# A minibinder against a Pseudomonadota acyltransferase

The target was an acyltransferase from Pseudomonadota, possibly a single domain of the enzyme. The binding site lay across several of its strands and the adjoining loops.

Target sequence: MNRFNPGYFTEDELRDFGIASVGVNVRVARNCTIIGLANISIGDNVRIDGYSTITASGEGFFKLGSYIHLGGHSTILATGGVVMDDFTCISHGVRIYTTSDDYSGEIITNP

Starting binder, 89 residues: GKSYTLDLKDGKLSSGSKVVAARLVLSPLALIRSAAARGNRIEVENDLTDADGDEVTLRVRFKDKDTLEVEVDGKKATAPLDAPSVTLN

Predicted structure:
């Protein structure tokens, strides 16, 4: 591992850091920022590319299935919850924002 | 200005007959549909370059529990969650 290729966390490292569940053949770039590890689950054959920011703190969650690629420089604010089904591919630079659905009194205005 | 069409089944964004993004938006639409089914509010932004080299930002969110709102290049349109496509003129 060096400054030009920081590599990936191992699956065991991810489990040791408190990821809720991690399958096999999982690669998460070491230069990602990940908050809310206990609320994140990852299936098999998943790659998360570098400089991505993932937040699943509080009542949030980020649940990934299998055969998933999250492109680099992505932003996932999963405080309202994000599920990525099997075979999901998010390209480079995608930003995802969520709002919790459980806030008492909050109303989604409908026509 | 340019007209854009977002195909809501395959996530293809096009302008006229030219494809702007083929597979880059498919997964964000699946995320929005999944969030809508759970009653969660979600918004996805994606910066793209169209076929003429112009930079555009695609934004997709549910406007209410039955309706998507799509924005490209400052133009907004709405459609039912199960619509086949959305055109922005």
């Amino acid at each position: 591992m060096n400054r030009f290729n920081p590599g990936y966390f191992t699956e065991d490292e991810l489990r040791d850091f408190g990821i809720a569940s991690v399958g096999v053949n999982v690669r998460v770039a070491r230069n990602c920022t990940i908050i809310g590890l206990a609320n994140i689950s990852i299936g098999d054959n998943v790659r998360i590319d570098g400089y991505s920011t993932i937040t699943a703190s509080g009542e949030g969650f980020f649940k990934l299935g299998s055969y998933i690629h999250l492109g680099g420089h992505s932003t996932i604010l999963a405080t309202g919850g994000v599920v990525m089904d099997d075979f999901t591919c998010i390209s480079h630079g995608v930003r995802i924002y969520t709002t919790s659905d459980d806030y008492s009194g909050e109303i989604i205005t409908n026509p | 200005g340019k007209s854009y069409t977002l195909d809501l089944k395959d996530g293809k964004l096009s302008s006229g007959s030219k494809v702007v993004a083929a597979r880059l938006v498919l997964s964000p639409l699946a995320l929005i549909r999944s969030a809508a089914a759970r009653g969660n509010r979600i918004e996805v932004e994606n910066d793209l370059t169209d076929a003429d080299g112009d930079e555009v930002t695609l934004r997709v969110r549910f406007k209410d529990k039955d309706t998507l709102e799509v924005e490209v290049d400052g133009k907004k349109a709405t459609a039912p969650l199960d619509a086949p496509s959305v055109t922005l003129n």

The binder's helix 1 lay against target V83, M84, T88 to S91 and I96, while its strand 4 paired with the target strand running from R95 to Y97. All structures here were modelled, and every effect on binding is a prediction, not a measurement. Each change was made to the binder, starting from the running best.

Trial 1. Between the starting design and its N40Q variant, neither was predicted to be the better binder. In the loop before strand 4, N40 had hydrogen-bonded to the backbone of target G80. The longer glutamine kept that bond, also reached G81 and made a backbone hydrogen bond with target Y103. These additions brought no evident benefit, and N40 stayed.

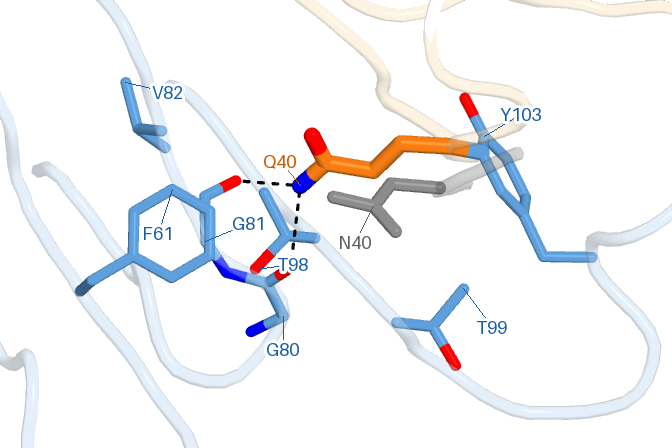
N40Q near target G80, G81 and Y103, with the old side chain gray, the new one orange and target residues blue. In every panel, a dashed line is a polar contact in that particular model; a bond that most other predictions lack is treated as absent in the text.

Trial 2. A variant combining S27T, N40W and N46I was predicted to be a far weaker binder and was dropped. Helix residue S27 had touched target T88 and hydrogen-bonded to the C89 backbone, N40 had bonded to target G80, and N46 on strand 4 had rested against target V94. The variant could not be placed reliably. Added bulk or lost polar groups may have mattered, but no change could be singled out.

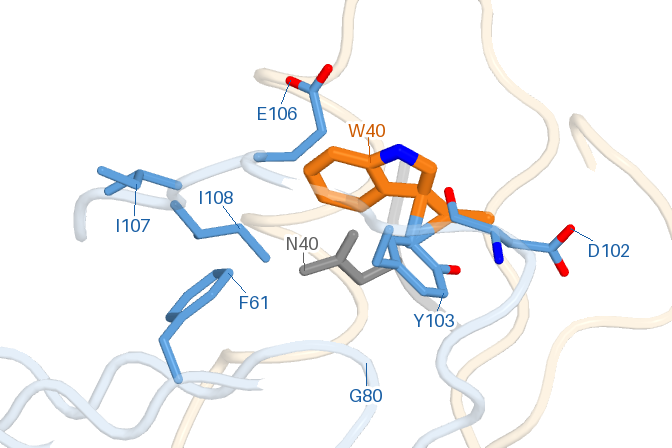
N40W with target F61, G80, D102 and Y103.

Trial 3. D47S appeared to lower predicted affinity and was not kept. On strand 4, D47 had formed a salt bridge with target R95. The neutral serine only grazed target G93, the binder moved, and its S27 lost touch with target T88. Losing the charge pair plausibly loosened this end of the strand.

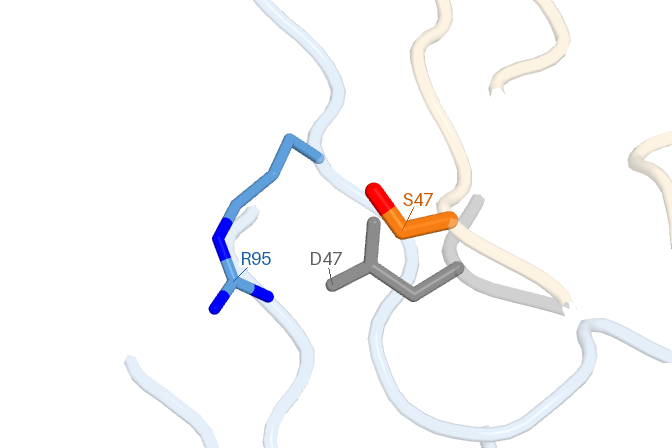
D47S beside target R95.

Trial 4. R41Q yielded a binder computed to be about equivalent to the running best, so R41 remained. Both versions of this loop residue hydrogen-bonded to target T99 backbone to backbone, an interaction that needs no particular side chain. Binder P28 lost its contact with target I90 at no apparent cost.

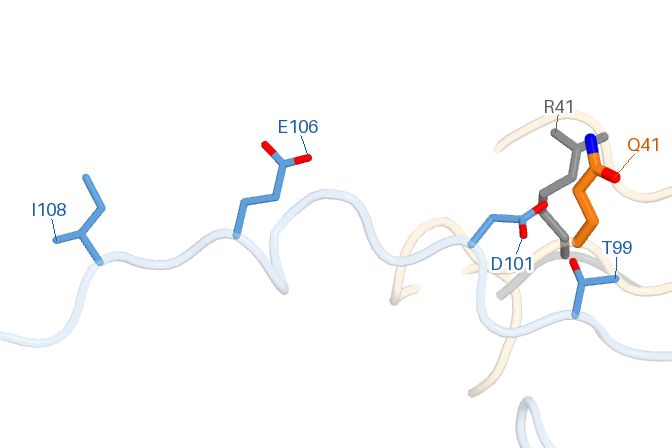
R41Q with target T99, D101 and E106.

Trial 5. According to the prediction, D64R made the binder worse at holding the target, and it was set aside. D64 sat in a loop with no consistent target contact, and the variant's placement was uncertain. The contacts did not explain why this charge reversal hurt.

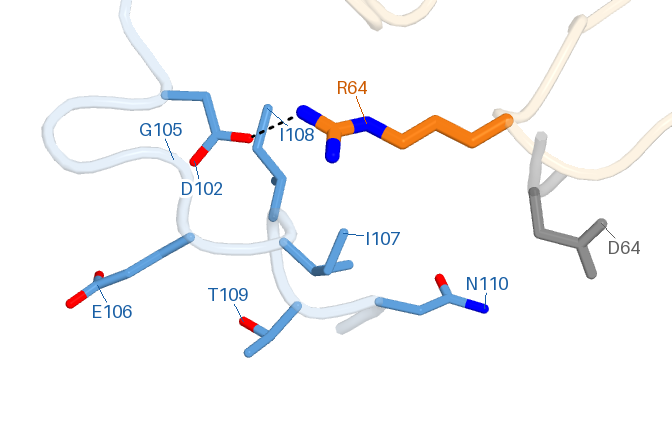
D64R with target D102, E106 and I107.

Trial 6. Of the running best and a variant carrying P28G, R38Y and E45K, the running best was by far the better predicted binder. On helix 1, P28 and R38 had touched target I90 and V83 respectively. On strand 4, E45 had lain against target R95 and Y97, holding R95 by both backbone pairing and a salt bridge. No trustworthy arrangement emerged for the variant. Lysine could repel R95 and glycine could loosen the helix, but their effects were not separated.

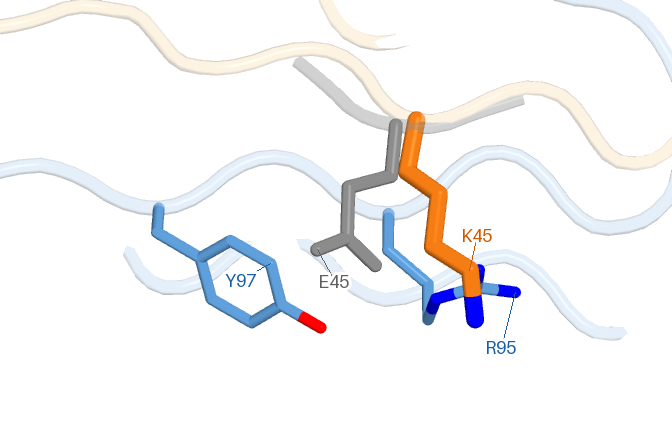
E45K beside target R95 and Y97, with the variant laid onto the earlier design's pose.

Trial 7. A variant with L24E, N40K and E43I was predicted to be the stronger binder and became the running best. On helix 1, E24 lay against target S91 as leucine had, while K40 merely brushed target G80. On strand 4, I43 kept its backbone pairing with target Y97 and added side-chain packing, which suits a branched, nonpolar residue beside an aromatic ring. The binder repositioned, its S34 hydrogen-bonding to target D85 and its D47 pairing with the target G93 backbone. The credit belonged to the three changes jointly.

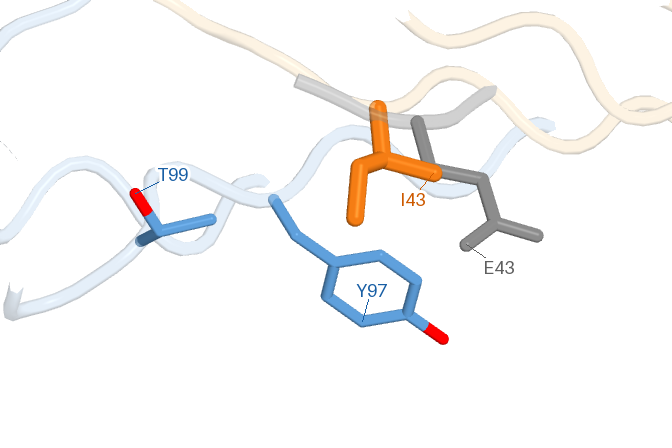
E43I with target Y97 and T99.

Trial 8. D47S, applied to this newer design, again appeared to lower predicted affinity, and aspartate stayed. D47 had both paired with the backbone of target G93 and formed a salt bridge with R95, whereas serine made no lasting contact. The acid seemed to help anchor strand 4 in both designs.

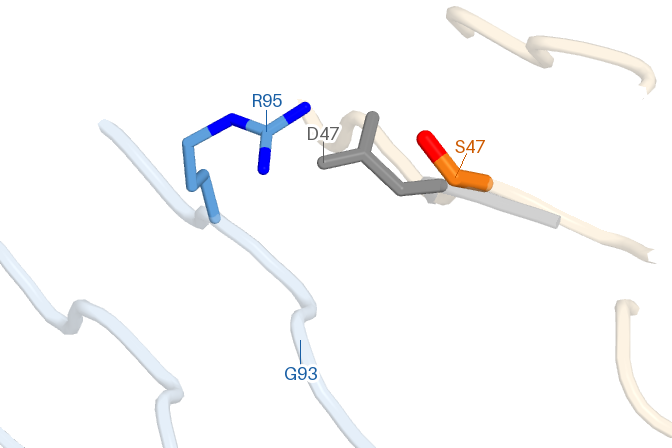
D47S with target G93 and R95.

Trial 9. P28Y yielded a far tighter binder in the model and was carried forward. Proline had touched only target I90, while tyrosine spanned I90 and V94. The binder resettled so that its E24 met target I90 and hydrogen-bonded to both the backbone and side chain of S91. Binder S27, S34 and R38 gave up contacts with target C89, D85 and V83 respectively. The ring probably covered the hydrophobic patch better, and removing proline may also have steadied the helix.

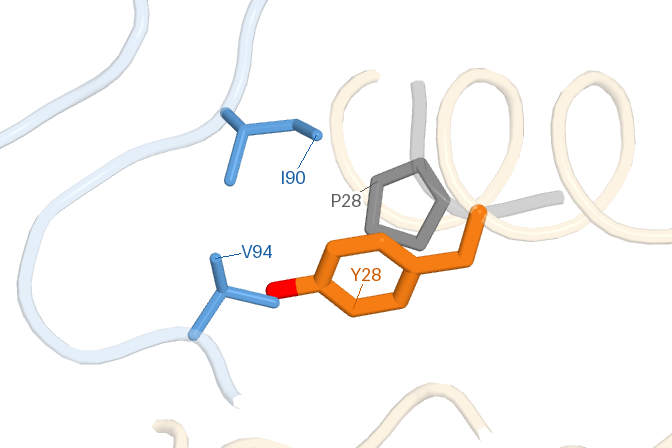
P28Y with target I90 and V94.

Trial 10. Together, L31Y, G39R and F62W were predicted to make the binder much worse at holding the target, and they were discarded. Helix residue L31 had nestled against target M84, but tyrosine only skimmed V83, M84 and T88. Loop residue G39 had lightly touched target D101 to Y103, and F62 on strand 5 had leaned on Y103. Neither replacement kept a regular contact, and binder S27 lost its bond to target C89. All three side chains grew, suggesting crowding at one or more positions.

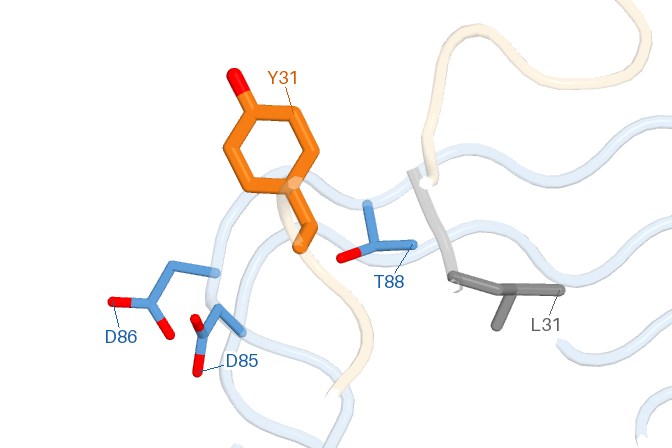
L31Y with target D85, D86 and T88, the old binder laid onto the new pose.

Trial 11. Of the running best and the V44I variant, the variant was the better predicted binder and took its place. Both residues at this strand 4 position sat against target I96. Isoleucine keeps the branching that favors strands, and its extra carbon probably filled the space more fully. The gain came despite binder D47 losing its salt bridge with target R95, so that pair was apparently not essential here.

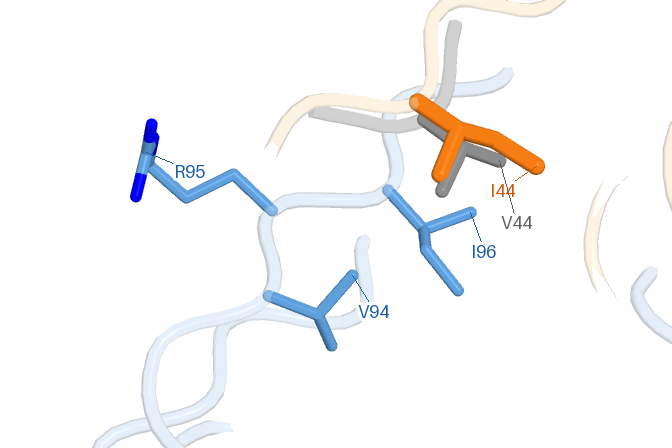
V44I with target V94, R95 and I96.

Trial 12. The variant combining L31I, K63L and A79T was computed to be the stronger binder, and all three changes were kept. I31 met target M84 just as leucine had. Position 63, in a loop, and position 79, on strand 7, had no sustained target contact before or after. A better fit at M84 or a steadier binder fold was possible, but the contacts did not reveal the cause.

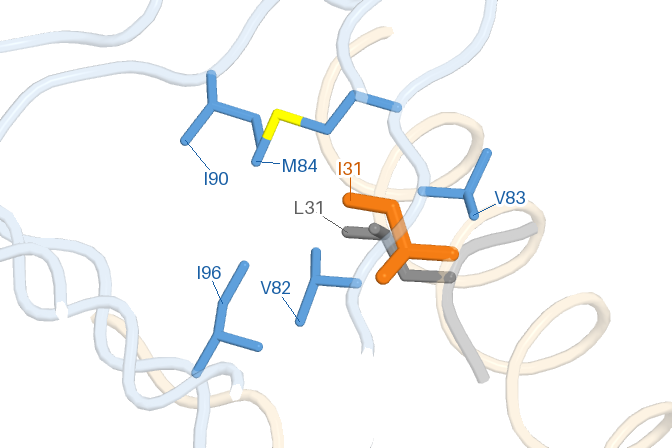
L31I with target V83, M84, I90 and I96.

Trial 13. K65F seemed to leave predicted affinity about where it was and was not adopted. The loop lysine had only grazed target Y103, and phenylalanine found no stable partner. This position seemed too peripheral for an aromatic ring to help.

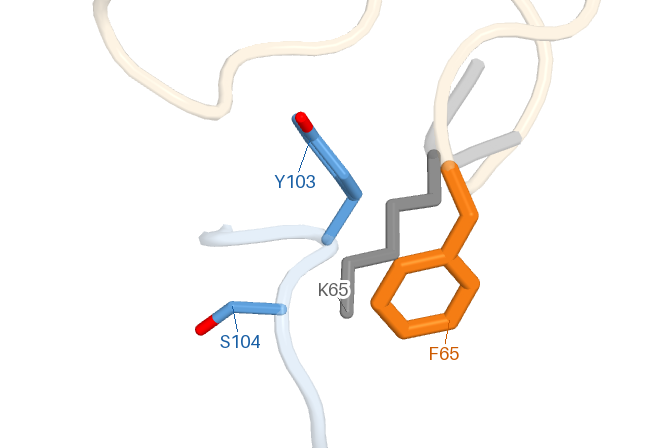
K65F with target Y103 and S104.

Trial 14. S34D yielded a binder predicted to roughly match the running best, so S34 was retained. On helix 1, serine had just brushed target V83. Aspartate made fuller contact, and binder N46 gained a hydrogen bond to target S91. A charged group is a poor partner for valine, which may have offset these gains.

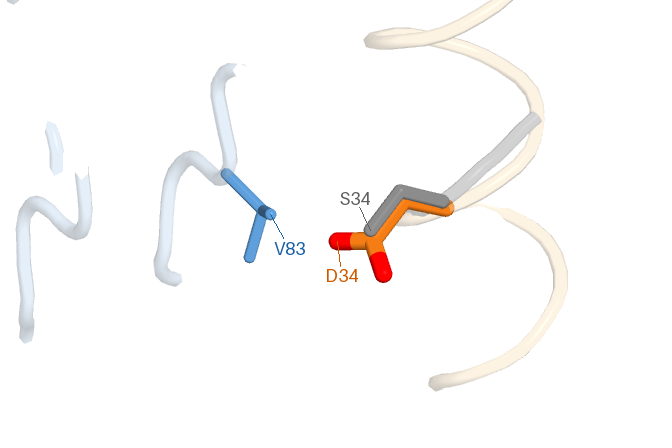
S34D beside target V83.

Trial 15. According to the prediction, I43V made the binder no better or worse at holding the target, and I43 stayed. Valine preserved both the backbone pairing and the packing with target Y97, while binder K40 gained a salt bridge with target D102. Either branched side chain appeared adequate here.

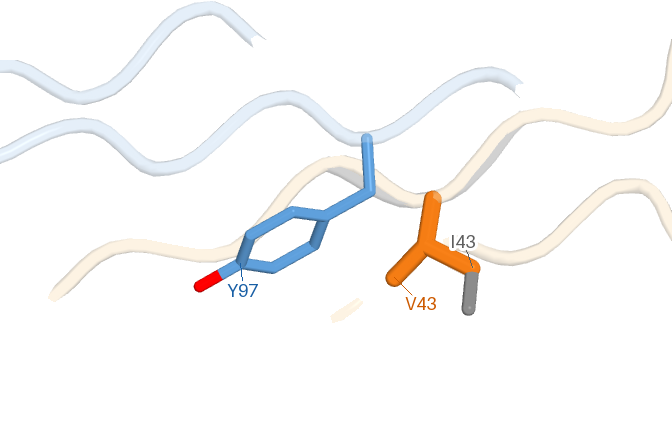
I43V beside target Y97.

Trial 16. Between the running best and the E24D variant, the running best was much the better predicted binder. Aspartate kept the hydrogen bonds and contact with target S91 but no longer touched I90. Binder R38 also lost contact with target G81, and the return of the salt bridge between binder D47 and target R95 did not compensate. With charge unchanged, glutamate's extra reach, and perhaps its greater preference for helices, probably made the difference.

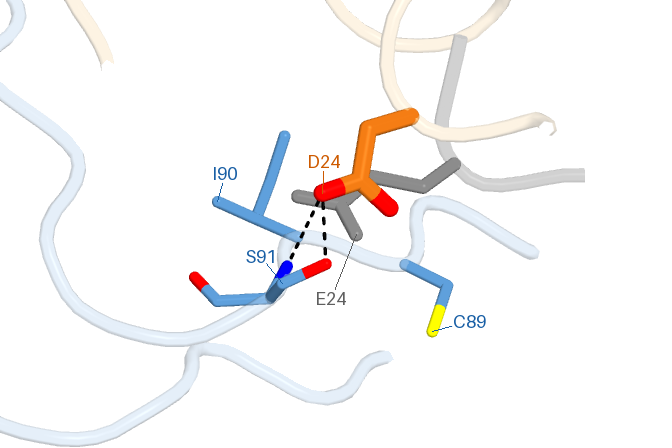
E24D with target C89, I90 and S91.

Trial 17. A variant with Y28K, I43M and E45V was predicted to be a far weaker binder and was dropped. K28 only skimmed target I90 and V94, which tyrosine had covered. M43 kept the contacts with target Y97. V45 stayed paired with and against target R95 but lost the salt bridge and the Y97 contact, while binder K40 gained a salt bridge with target D102. Positions 28 and 45 were the likelier causes, though neither was isolated.

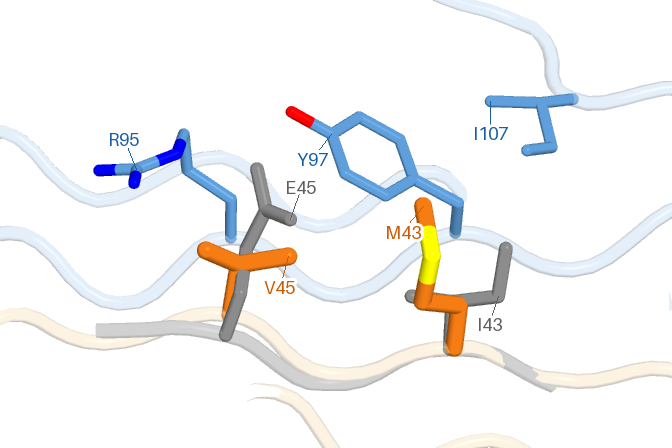
E45V and I43M with target R95, Y97 and I107.

The best design overall came from trial 12 and carried L24E, P28Y, L31I, N40K, E43I, V44I, K63L and A79T. It was predicted to bind far better than the start, with a confidently modelled interface.

Final binder: GKSYTLDLKDGKLSSGSKVVAAREVLSYLAIIRSAAARGKRIIIENDLTDADGDEVTLRVRFLDKDTLEVEVDGKKATTPLDAPSVTLN

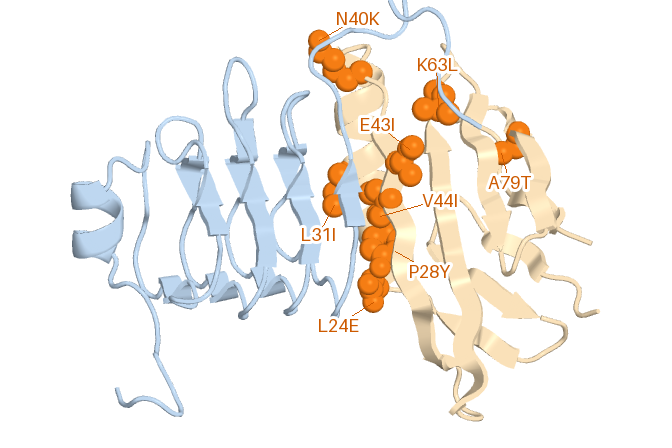
The final complex, with the target pale blue, the binder pale orange and side chains that differ from the start as orange spheres.

On helix 1, the predictions favored an aromatic ring at binder position 28 to cover target I90 and V94, and glutamate at 24 to bond with target S91 while reaching I90. They also favored keeping S27 for the target C89 backbone, an aliphatic residue at 31 against target M84, and R38 near target F61, G80 and G81.

Along strand 4, they favored backbone pairing with target R95 and Y97, supported by isoleucine at binder positions 42 and 44 against target I96, isoleucine or valine at 43 against target Y97, and E45 opposite target R95. Binder N46 met target H92 to V94, and binder G39 and F62 engaged target Y103, though none of these was varied alone.

The predictions argued against E24D, D64R and, in the two earlier designs tested, D47S. Glycine or lysine at binder position 28, loss of the acid at 45, and bulky residues at 31, 39 and 62 appeared only in combinations predicted to bind far worse, so they warrant caution without being individually ruled out. The single changes at 34, 40, 41 and 65 made little predicted difference, even when they added contacts.